# Substitutions in a minibinder against a Weeksellaceae HEPN protein

The target is a HEPN AbiU2-like domain-containing protein from Weeksellaceae.

Target sequence: MDRLIEIYKSLSFLFTQIKLTILCIEECIKNHSELSKIEFDENFYNEPGFSMASRAILSNHCLIQFKSFLDEYKNFNESNFDKKYAESIRKVRNINQYGIKRISKWKDLEKFRNDILAHNFRANKKSFFNNPNNEVYEYLIPDSLNEKKVCLMIMQKICLNIMNEFPEVITHSNVIYYNIGMNLKINFDSKLDLEEEIRLINENM

Starting binder, the first reference: MEKDLEKLEAIKKFIENAYRKKGYEVRVDIEPDEENDGYKLAVTVYDEDGNEIVYAELPQAYLMALFFPFGDSPEILKN

Computed backbone of the complex, before any changes:
Amino acid sequence: MDRLIEIYKSLSFLFTQIKLTILCIEECIKNHSELSKIEFDENFYNEPGFSMASRAILSNHCLIQFKSFLDEYKNFNESNFDKKYAESIRKVRNINQYGIKRISKWKDLEKFRNDILAHNFRANKKSFFNNPNNEVYEYLIPDSLNEKKVCLMIMQKICLNIMNEFPEVITHSNVIYYNIGMNLKINFDSKLDLEEEIRLINENM
Amino acid sequence: MEKDLEKLEAIKKFIENAYRKKGYEVRVDIEPDEENDGYKLAVTVYDEDGNEIVYAELPQAYLMALFFPFGDSPEILKN
Repeated sequence: MDRLIEIYKSLSFLFTQIKLTILCIEECIKNHSELSKIEFDENFYNEPGFSMASRAILSNHCLIQFKSFLDEYKNFNESNFDKKYAESIRKVRNINQYGIKRISKWKDLEKFRNDILAHNFRANKKSFFNNPNNEVYEYLIPDSLNEKKVCLMIMQKICLNIMNEFPEVITHSNVIYYNIGMNLKINFDSKLDLEEEIRLINENM
Repeated sequence: MEKDLEKLEAIKKFIENAYRKKGYEVRVDIEPDEENDGYKLAVTVYDEDGNEIVYAELPQAYLMALFFPFGDSPEILKN
């Protein structure tokens, strides 16, 4: 039961974070006119405006979160639990199968994350910045806001279907509240002198 | 406020049904939350001898984020 609760906590946490990311994307779209007045650099040729850059950053983060959700869901598998849970886990997985297949039609989620977000714009040992043959890199990913919302609703249903079969996952005392930062201690340098650090970089590089 | 209670009633029914399908006696009470604005669900589960085996308090904000991510009740809360 403890491992089942941990997997549910991870899935429901990811669901909550994905929801917040989508709400942030919505807010950027809603405020496009105001955000378009903000410029990164007046001399920056061919840069996206602040509104479009913000949406792109949030959208890419959302795609990472989708892949993380799918990876965690793989742990919700009968082979990972006591045999007394095996039939119930198979039942929930069968119910969720449509939703998992529907999200999995976006077959390039992992490839996109790896190529663009984790491997510094490299695919098949080639850099996107050295592309003399104008090779096109295609990714089948859920890029639109509406498709992100569809994926989120499926993830909600997945979480609720687990809870419906295993209500213990929500009534366990350790599952009461998810709040980023409440259980983290972040040590940071509050005394950083930016000008001095820049000077040191210039002197030593 | 009344919309929040209507949503919490739907969530209460979902939790009750989930435990009842497993053969448990369950009680879910919607209570004012002294620590946060709004309400909480107090969930109590009993074994076949009437002993309390689970007690949990679930804040409204957590439940709303999970069950109503875009405001409206999804069909999956209706049985």

All structures and binding outcomes here are computed, not measured.

## 1. F14I and A18L

In the binder's first helix, F14 lies against target L160, M163 and N164, and A18 against N164 and P167. With F14I and A18L, predicted binding weakens. The mutant has no reliable placement, perhaps because isoleucine covers less surface or leucine crowds the target helix.

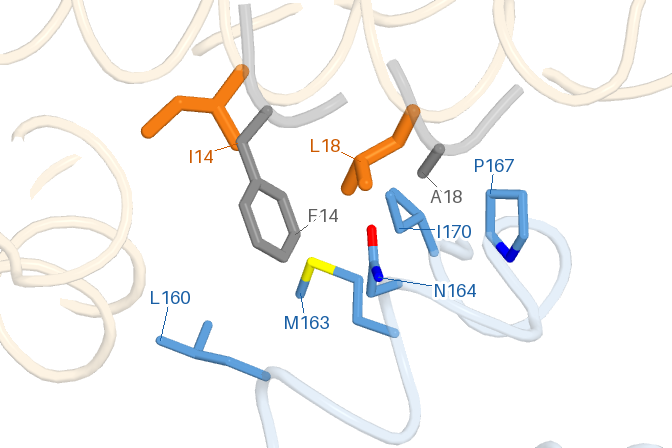
F14I and A18L near target L160, M163 and P167, with old side chains gray, new ones orange and target residues blue. In every panel, a dashed line is a polar contact in that particular model; the text follows the consensus of the predictions, so the two can differ.

## 2. Y19G and F67M

Y19, in helix 1, contacts target P167 and hydrogen-bonds to T171. F67, in helix 2, covers target L160 and M163 while its backbone bonds to Q156. The modelled interaction with the Y19G/F67M mutant suffers greatly. No clear binding mode remains, plausibly because both aromatic rings are gone and glycine destabilizes helices.

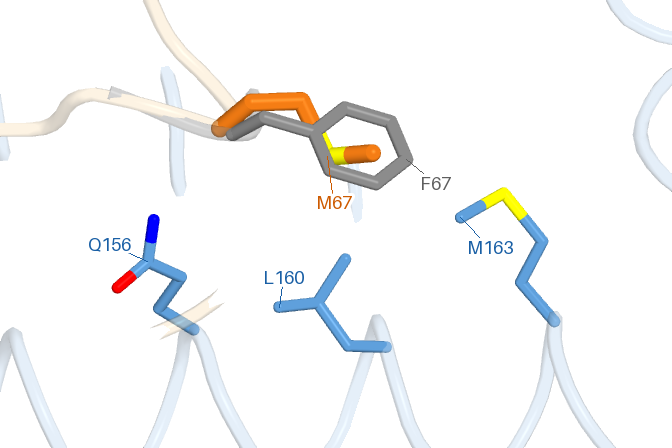
F67M beside target Q156, L160 and M163.

## 3. Y19F and P59V

Y19F removes the hydroxyl that bonds to target T171, and P59V replaces a strand 3 proline resting on target Y177. Predicted binding stays about level, and neither substitution is kept. F19 contacts target P167, E168, I170 and T171, while V59 only grazes N174. The ring at position 19 therefore seems more important than its hydroxyl.

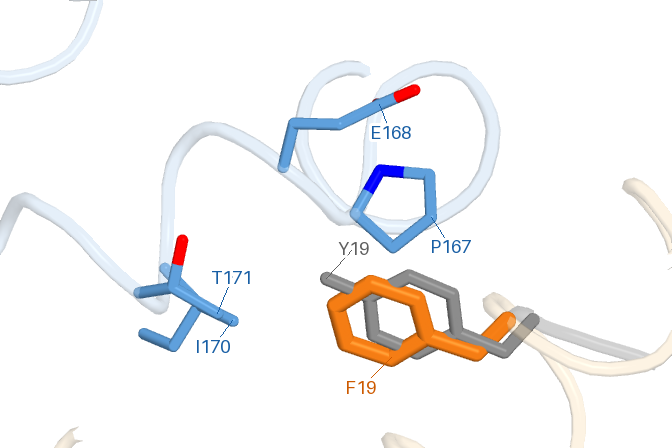
Y19F among target P167, E168, I170 and T171.

## 4. Y19Q, A56L and A65S

Y19 and strand 3 residue A56 both meet target T171, while A65 in helix 2 brushes target F15 and K19. The model suggests that these substitutions leave affinity far lower than before. Docking becomes uncertain. Glutamine may be a poor replacement for the ring, or leucine too large beside T171.

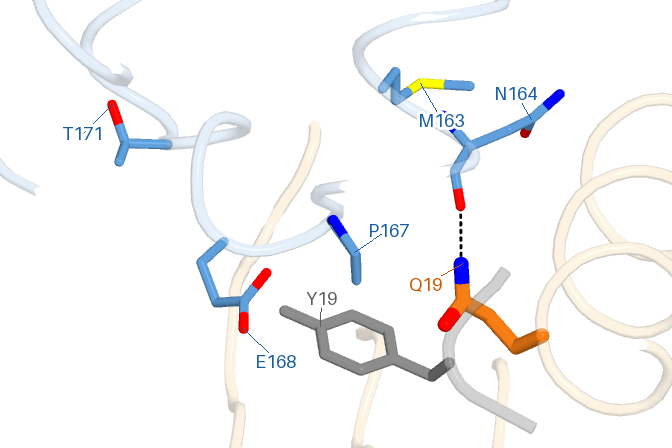
Y19Q near target P167, E168 and T171.

## 5. Y19Q, F70V and P74S

Y19Q here accompanies two loop substitutions: F70 lies against target K149, L152 and M153, whereas P74 has no steady partner. With all three, predicted binding weakens sharply. The new contacts are unresolved, but losing two contacting rings is a likely cause.

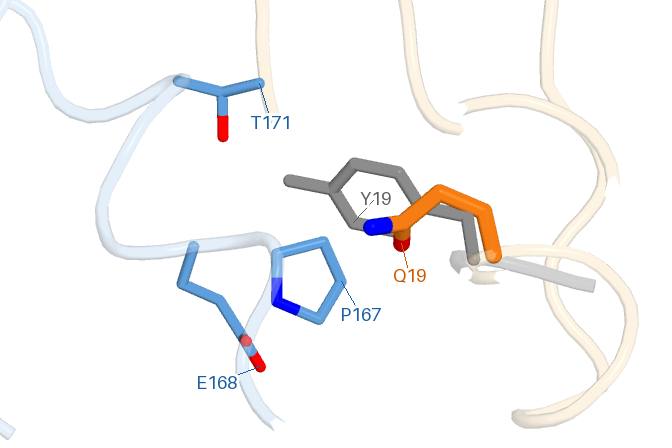
Y19Q overlaid on the reference pose, near target P167, E168 and T171.

## 6. K22H, A56G and L66M

K22, in helix 1, touches target P167 and forms a salt bridge with E168. A56 meets target T171, and L66 in helix 2 contacts target M163 and bonds to Q156 through its backbone. The predicted interaction benefits, and this mutant becomes the reference.

H22 hydrogen-bonds to the target backbone at N164 and E165, and binder Y24 now bonds to E168. M66 keeps leucine's contacts and also reaches target S12 and F15, while G56 nearly loses T171. The histidine's bonds and methionine's flexible reach are plausible gains, though neither is tested alone.

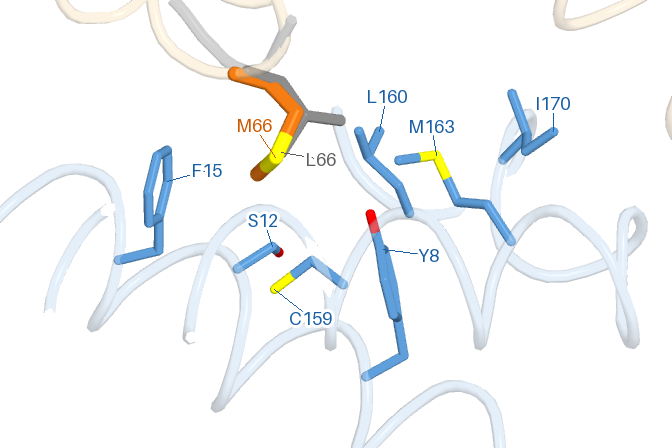
L66M among target S12, F15, C159 and M163.

## 7. M66I and F67L

M66 and F67 together cover target S12, F15, L160 and M163. Given M66I and F67L, predicted binding drops steeply. The binder finds no dependable position although both residues remain hydrophobic, suggesting that this surface also selects for shape.

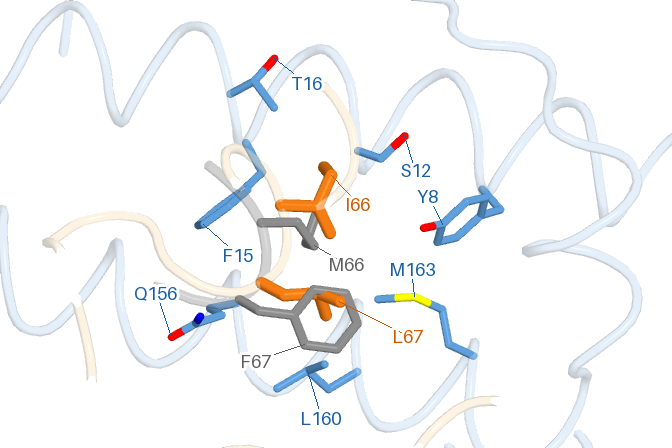
M66I and F67L near target S12, F15, L160 and M163.

## 8. P69L and I76M

In the binder's C-terminal loop, P69 sits against target F15, K19 and Q156, and I76 against L160. The model suggests that P69L and I76M leave affinity much lower. The complex is poorly defined, possibly because proline's rigid ring normally holds the loop in shape.

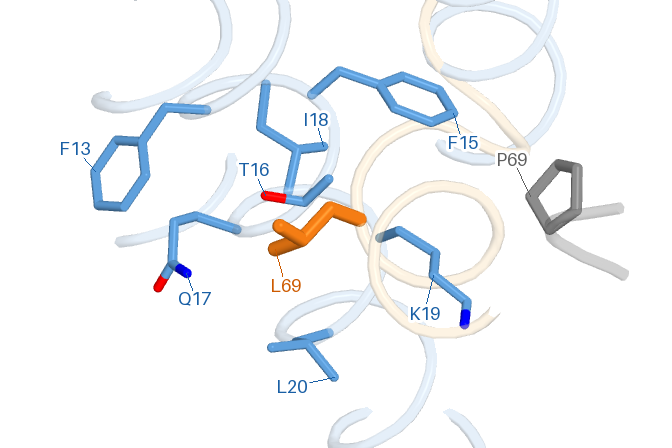
P69L overlaid on the reference pose, near target F15, T16 and K19.

## 9. L58E and F70W

L58, in strand 3, contacts target N174 in the reference, and F70 meets target I22, K149, L152 and M153. With L58E and F70W, modelled binding weakens severely. No trustworthy arrangement emerges. Glutamate may place a charge in a partly buried spot, or tryptophan may overfill the phenylalanine site.

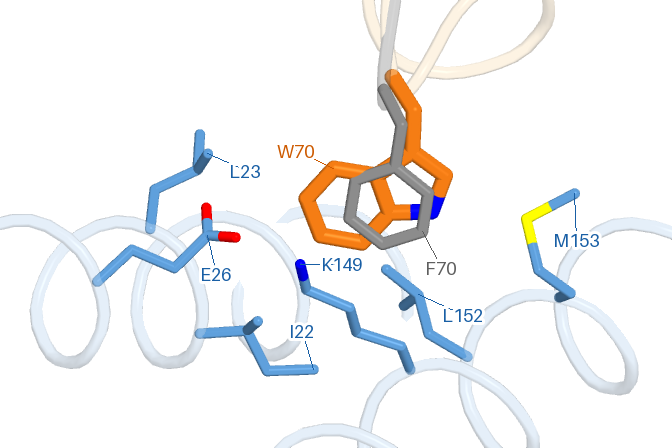
F70W among target I22, K149, L152 and M153.

## 10. L58E and N79A

L58E again replaces the leucine beside target N174, while N79A alters the binder's last residue, which has no stable contact. The computed interaction suffers heavily. Placement is again uncertain, and the shared L58E is the likelier cause, since shielding a carboxylate from water is costly.

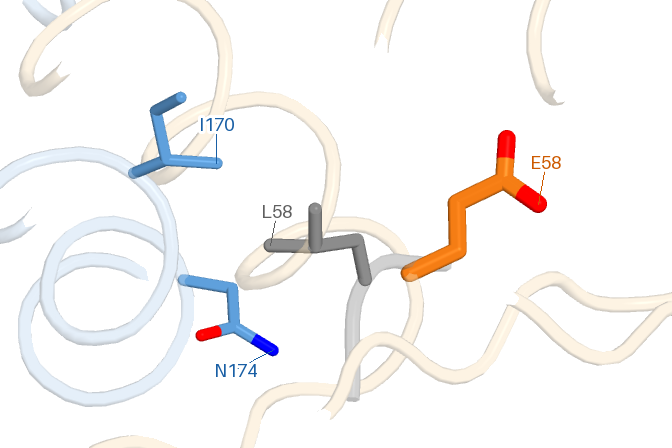
L58E overlaid on the reference pose, near target I170 and N174.

## 11. Y62V and F67S

In helix 2, Y62 skims target Y8, S12 and S173, and F67 covers L160 and M163. Given Y62V and F67S, expected binding drops far below the reference. The model cannot settle on a complex. Serine probably leaves the hydrophobic patch uncovered, and valine may weaken the helix.

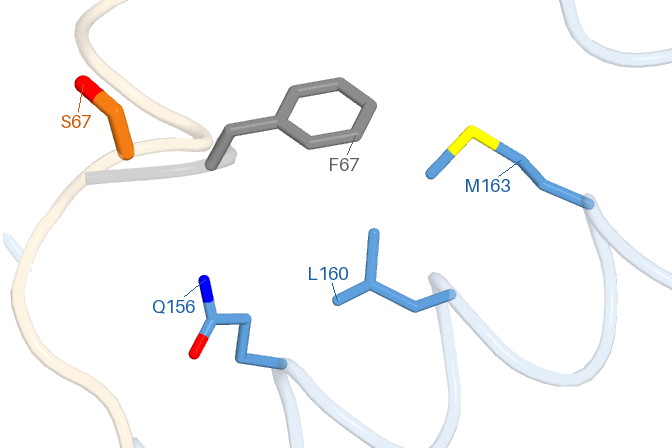
F67S overlaid on the reference pose, near target Q156, L160 and M163.

## 12. F14R and Y24F

F14 rests on target L160 and M163, and loop residue Y24 hydrogen-bonds to target E168. The model suggests that F14R and Y24F leave affinity far lower. Contacts cannot be assigned, but arginine would bring charge to a nonpolar patch, and phenylalanine lacks the bonding hydroxyl.

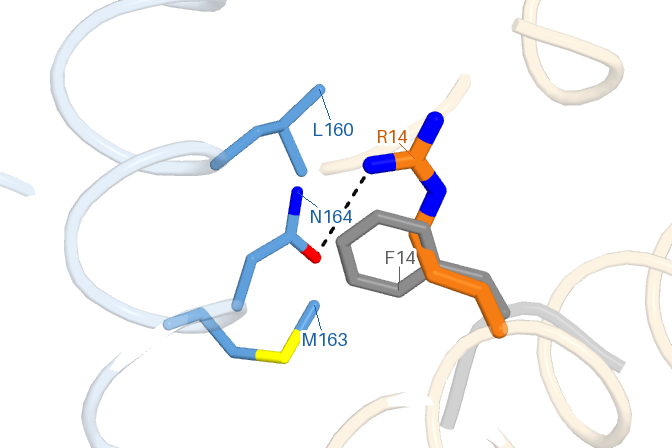
F14R beside target L160, M163 and N164.

## 13. K21Q and F67Y

K21, in helix 1, hydrogen-bonds to target N164, and F67 faces target L160 and M163. With K21Q and F67Y, predicted binding weakens greatly. No convincing pose results. Glutamine can still form hydrogen bonds, so suspicion falls mainly on a tyrosine hydroxyl entering hydrophobic surroundings.

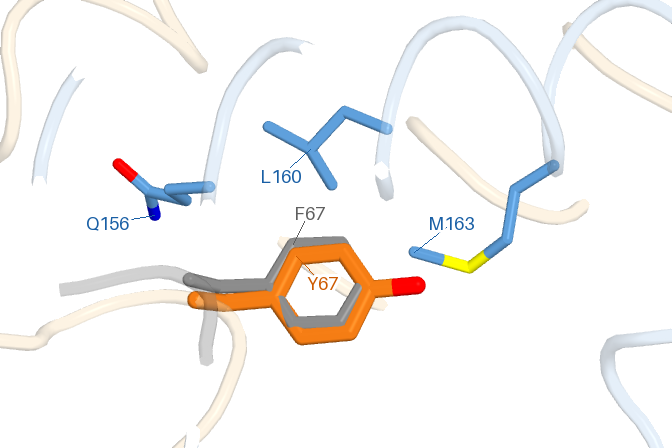
F67Y beside target Q156, L160 and M163.

## 14. A18F, M66S and P69Y

A18 lightly touches the target around N164 and P167, while M66 and P69 both contact target F15 and Q156. The modelled interaction with this triple mutant suffers badly. Its geometry is unresolved, and crowding at binder position 18, lost nonpolar surface at 66 or a loosened loop could each contribute.

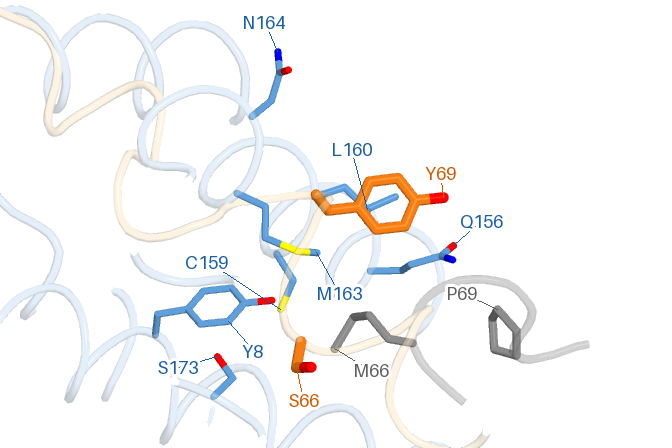
P69Y and M66S overlaid on the reference pose, with target Q156, C159, L160 and M163.

## 15. G56Y and P69K

G56 scarcely reaches target T171, and P69 adjoins target F15, K19 and Q156. Given G56Y and P69K, predicted binding drops sharply. The binder cannot be placed reliably. Tyrosine may not fit beside T171, and lysine gives up proline's rigidity while adding positive charge near target K19.

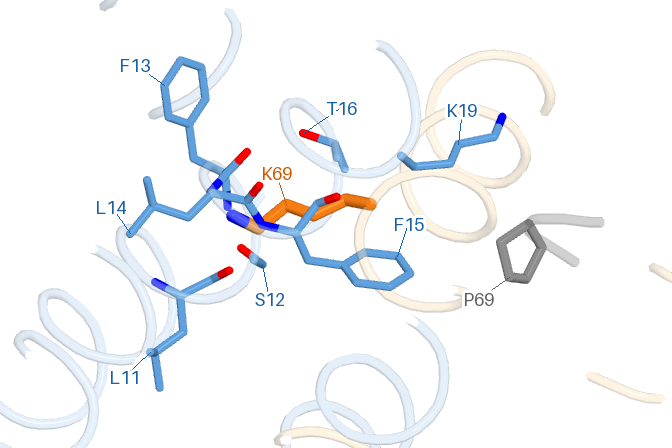
P69K overlaid on the reference pose, near target F15, T16 and K19.

## 16. K21R and Y24R

Binder K21 and Y24 hydrogen-bond to target N164 and E168, respectively. The model suggests that K21R and Y24R leave affinity higher than before, and this mutant becomes the reference.

R21 keeps the N164 bond, and R24 forms a salt bridge with E168. The pose shifts, bringing binder F14 and A18 against N164, but also binder K7 near the like-charged target K185. The new charge pair may explain the gain, although its effect is not isolated.

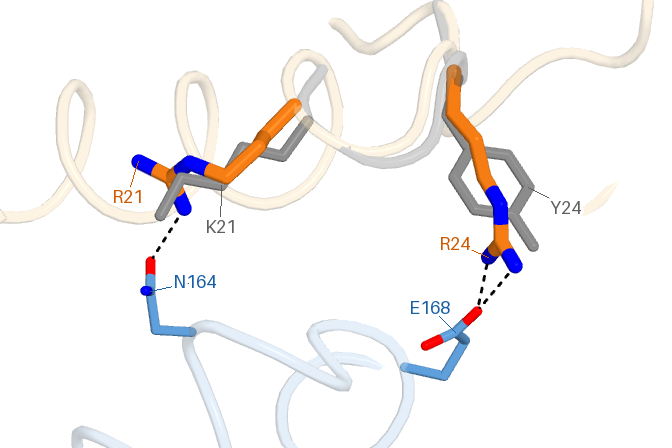
K21R and Y24R beside target N164 and E168, with the earlier binder overlaid on the mutant's pose.

## 17. R21Q, G71D and I76N

R21 bonds to target N164. In the loop, G71 shares a backbone hydrogen bond with target I186, and I76 leans on target Q156. With R21Q, G71D and I76N, predicted binding weakens. In a shifted pose, Q21 still bonds to N164, but D71 has no steady contact and N76 only brushes target K157. The loss probably arises in the loop, where glycine may permit the backbone pairing.

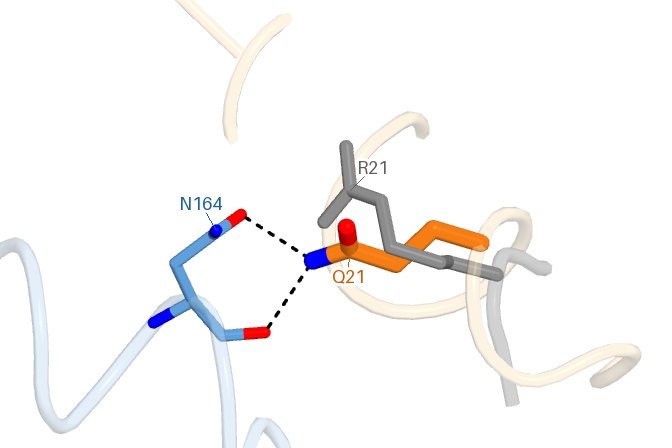
R21Q beside target N164.

## 18. R21K and G56A

R21K and G56A restore two starting residues, replacing the arginine bonded to target N164 and the glycine that hardly reaches T171. The predicted interaction benefits greatly, and both substitutions are kept. K21 only grazes N164, whereas A56 sits against T171 and binder F70 gains contact with target Q156. Alanine plausibly fills a small gap and steadies the strand, but the two reversions are not separated.

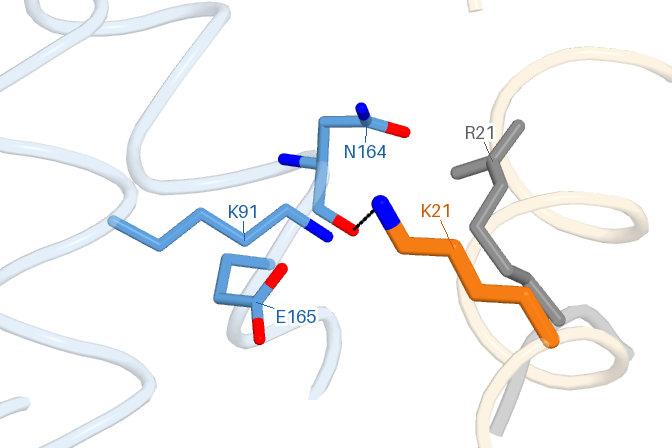
R21K near target K91, N164 and E165.

## What the predictions favor

Mutant 18 is the best design overall and is predicted to bind far better than the starting binder, from which it differs by K22H, Y24R and L66M.

Final sequence: MEKDLEKLEAIKKFIENAYRKHGREVRVDIEPDEENDGYKLAVTVYDEDGNEIVYAELPQAYLMAMFFPFGDSPEILKN

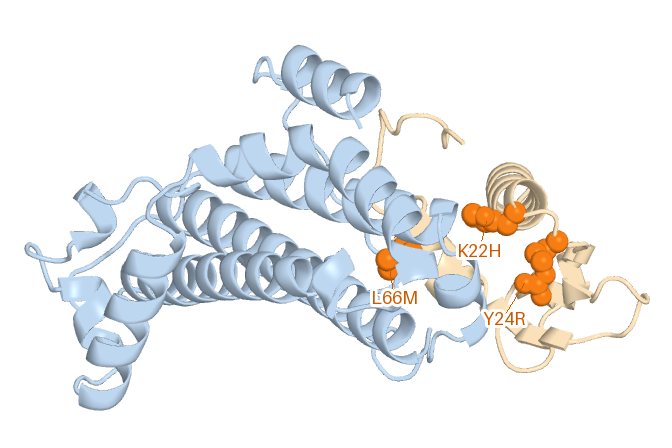
The final complex, with the target pale blue, the binder pale orange and side chains that differ from the start as orange spheres.

The predictions favor a closely fitted hydrophobic center. Binder F14 and F67 cover target L160 and M163, an aromatic ring at 19 lies over P167 and T171, and M66 reaches target S12, F15 and C159. In the binder's loop, they favor proline at 69 against target F15, phenylalanine at 70 against L152 and M153, and glycine at 71 for backbone pairing with I186. Alanine appears to suit binder positions 18 and 56.

At the polar edge, the favored design has histidine at 22, bonded to the target backbone at E165, and arginine at 24. That arginine pairs with target E168 when introduced, though the pair is not among the final model's main contacts.

The predictions disfavor charge at binder positions 14 and 58, bulk at 18 and 56, loss of the ring at 19, and the replacements tried for F67, P69 and F70. Because every mutant combines substitutions, these preferences remain inferences.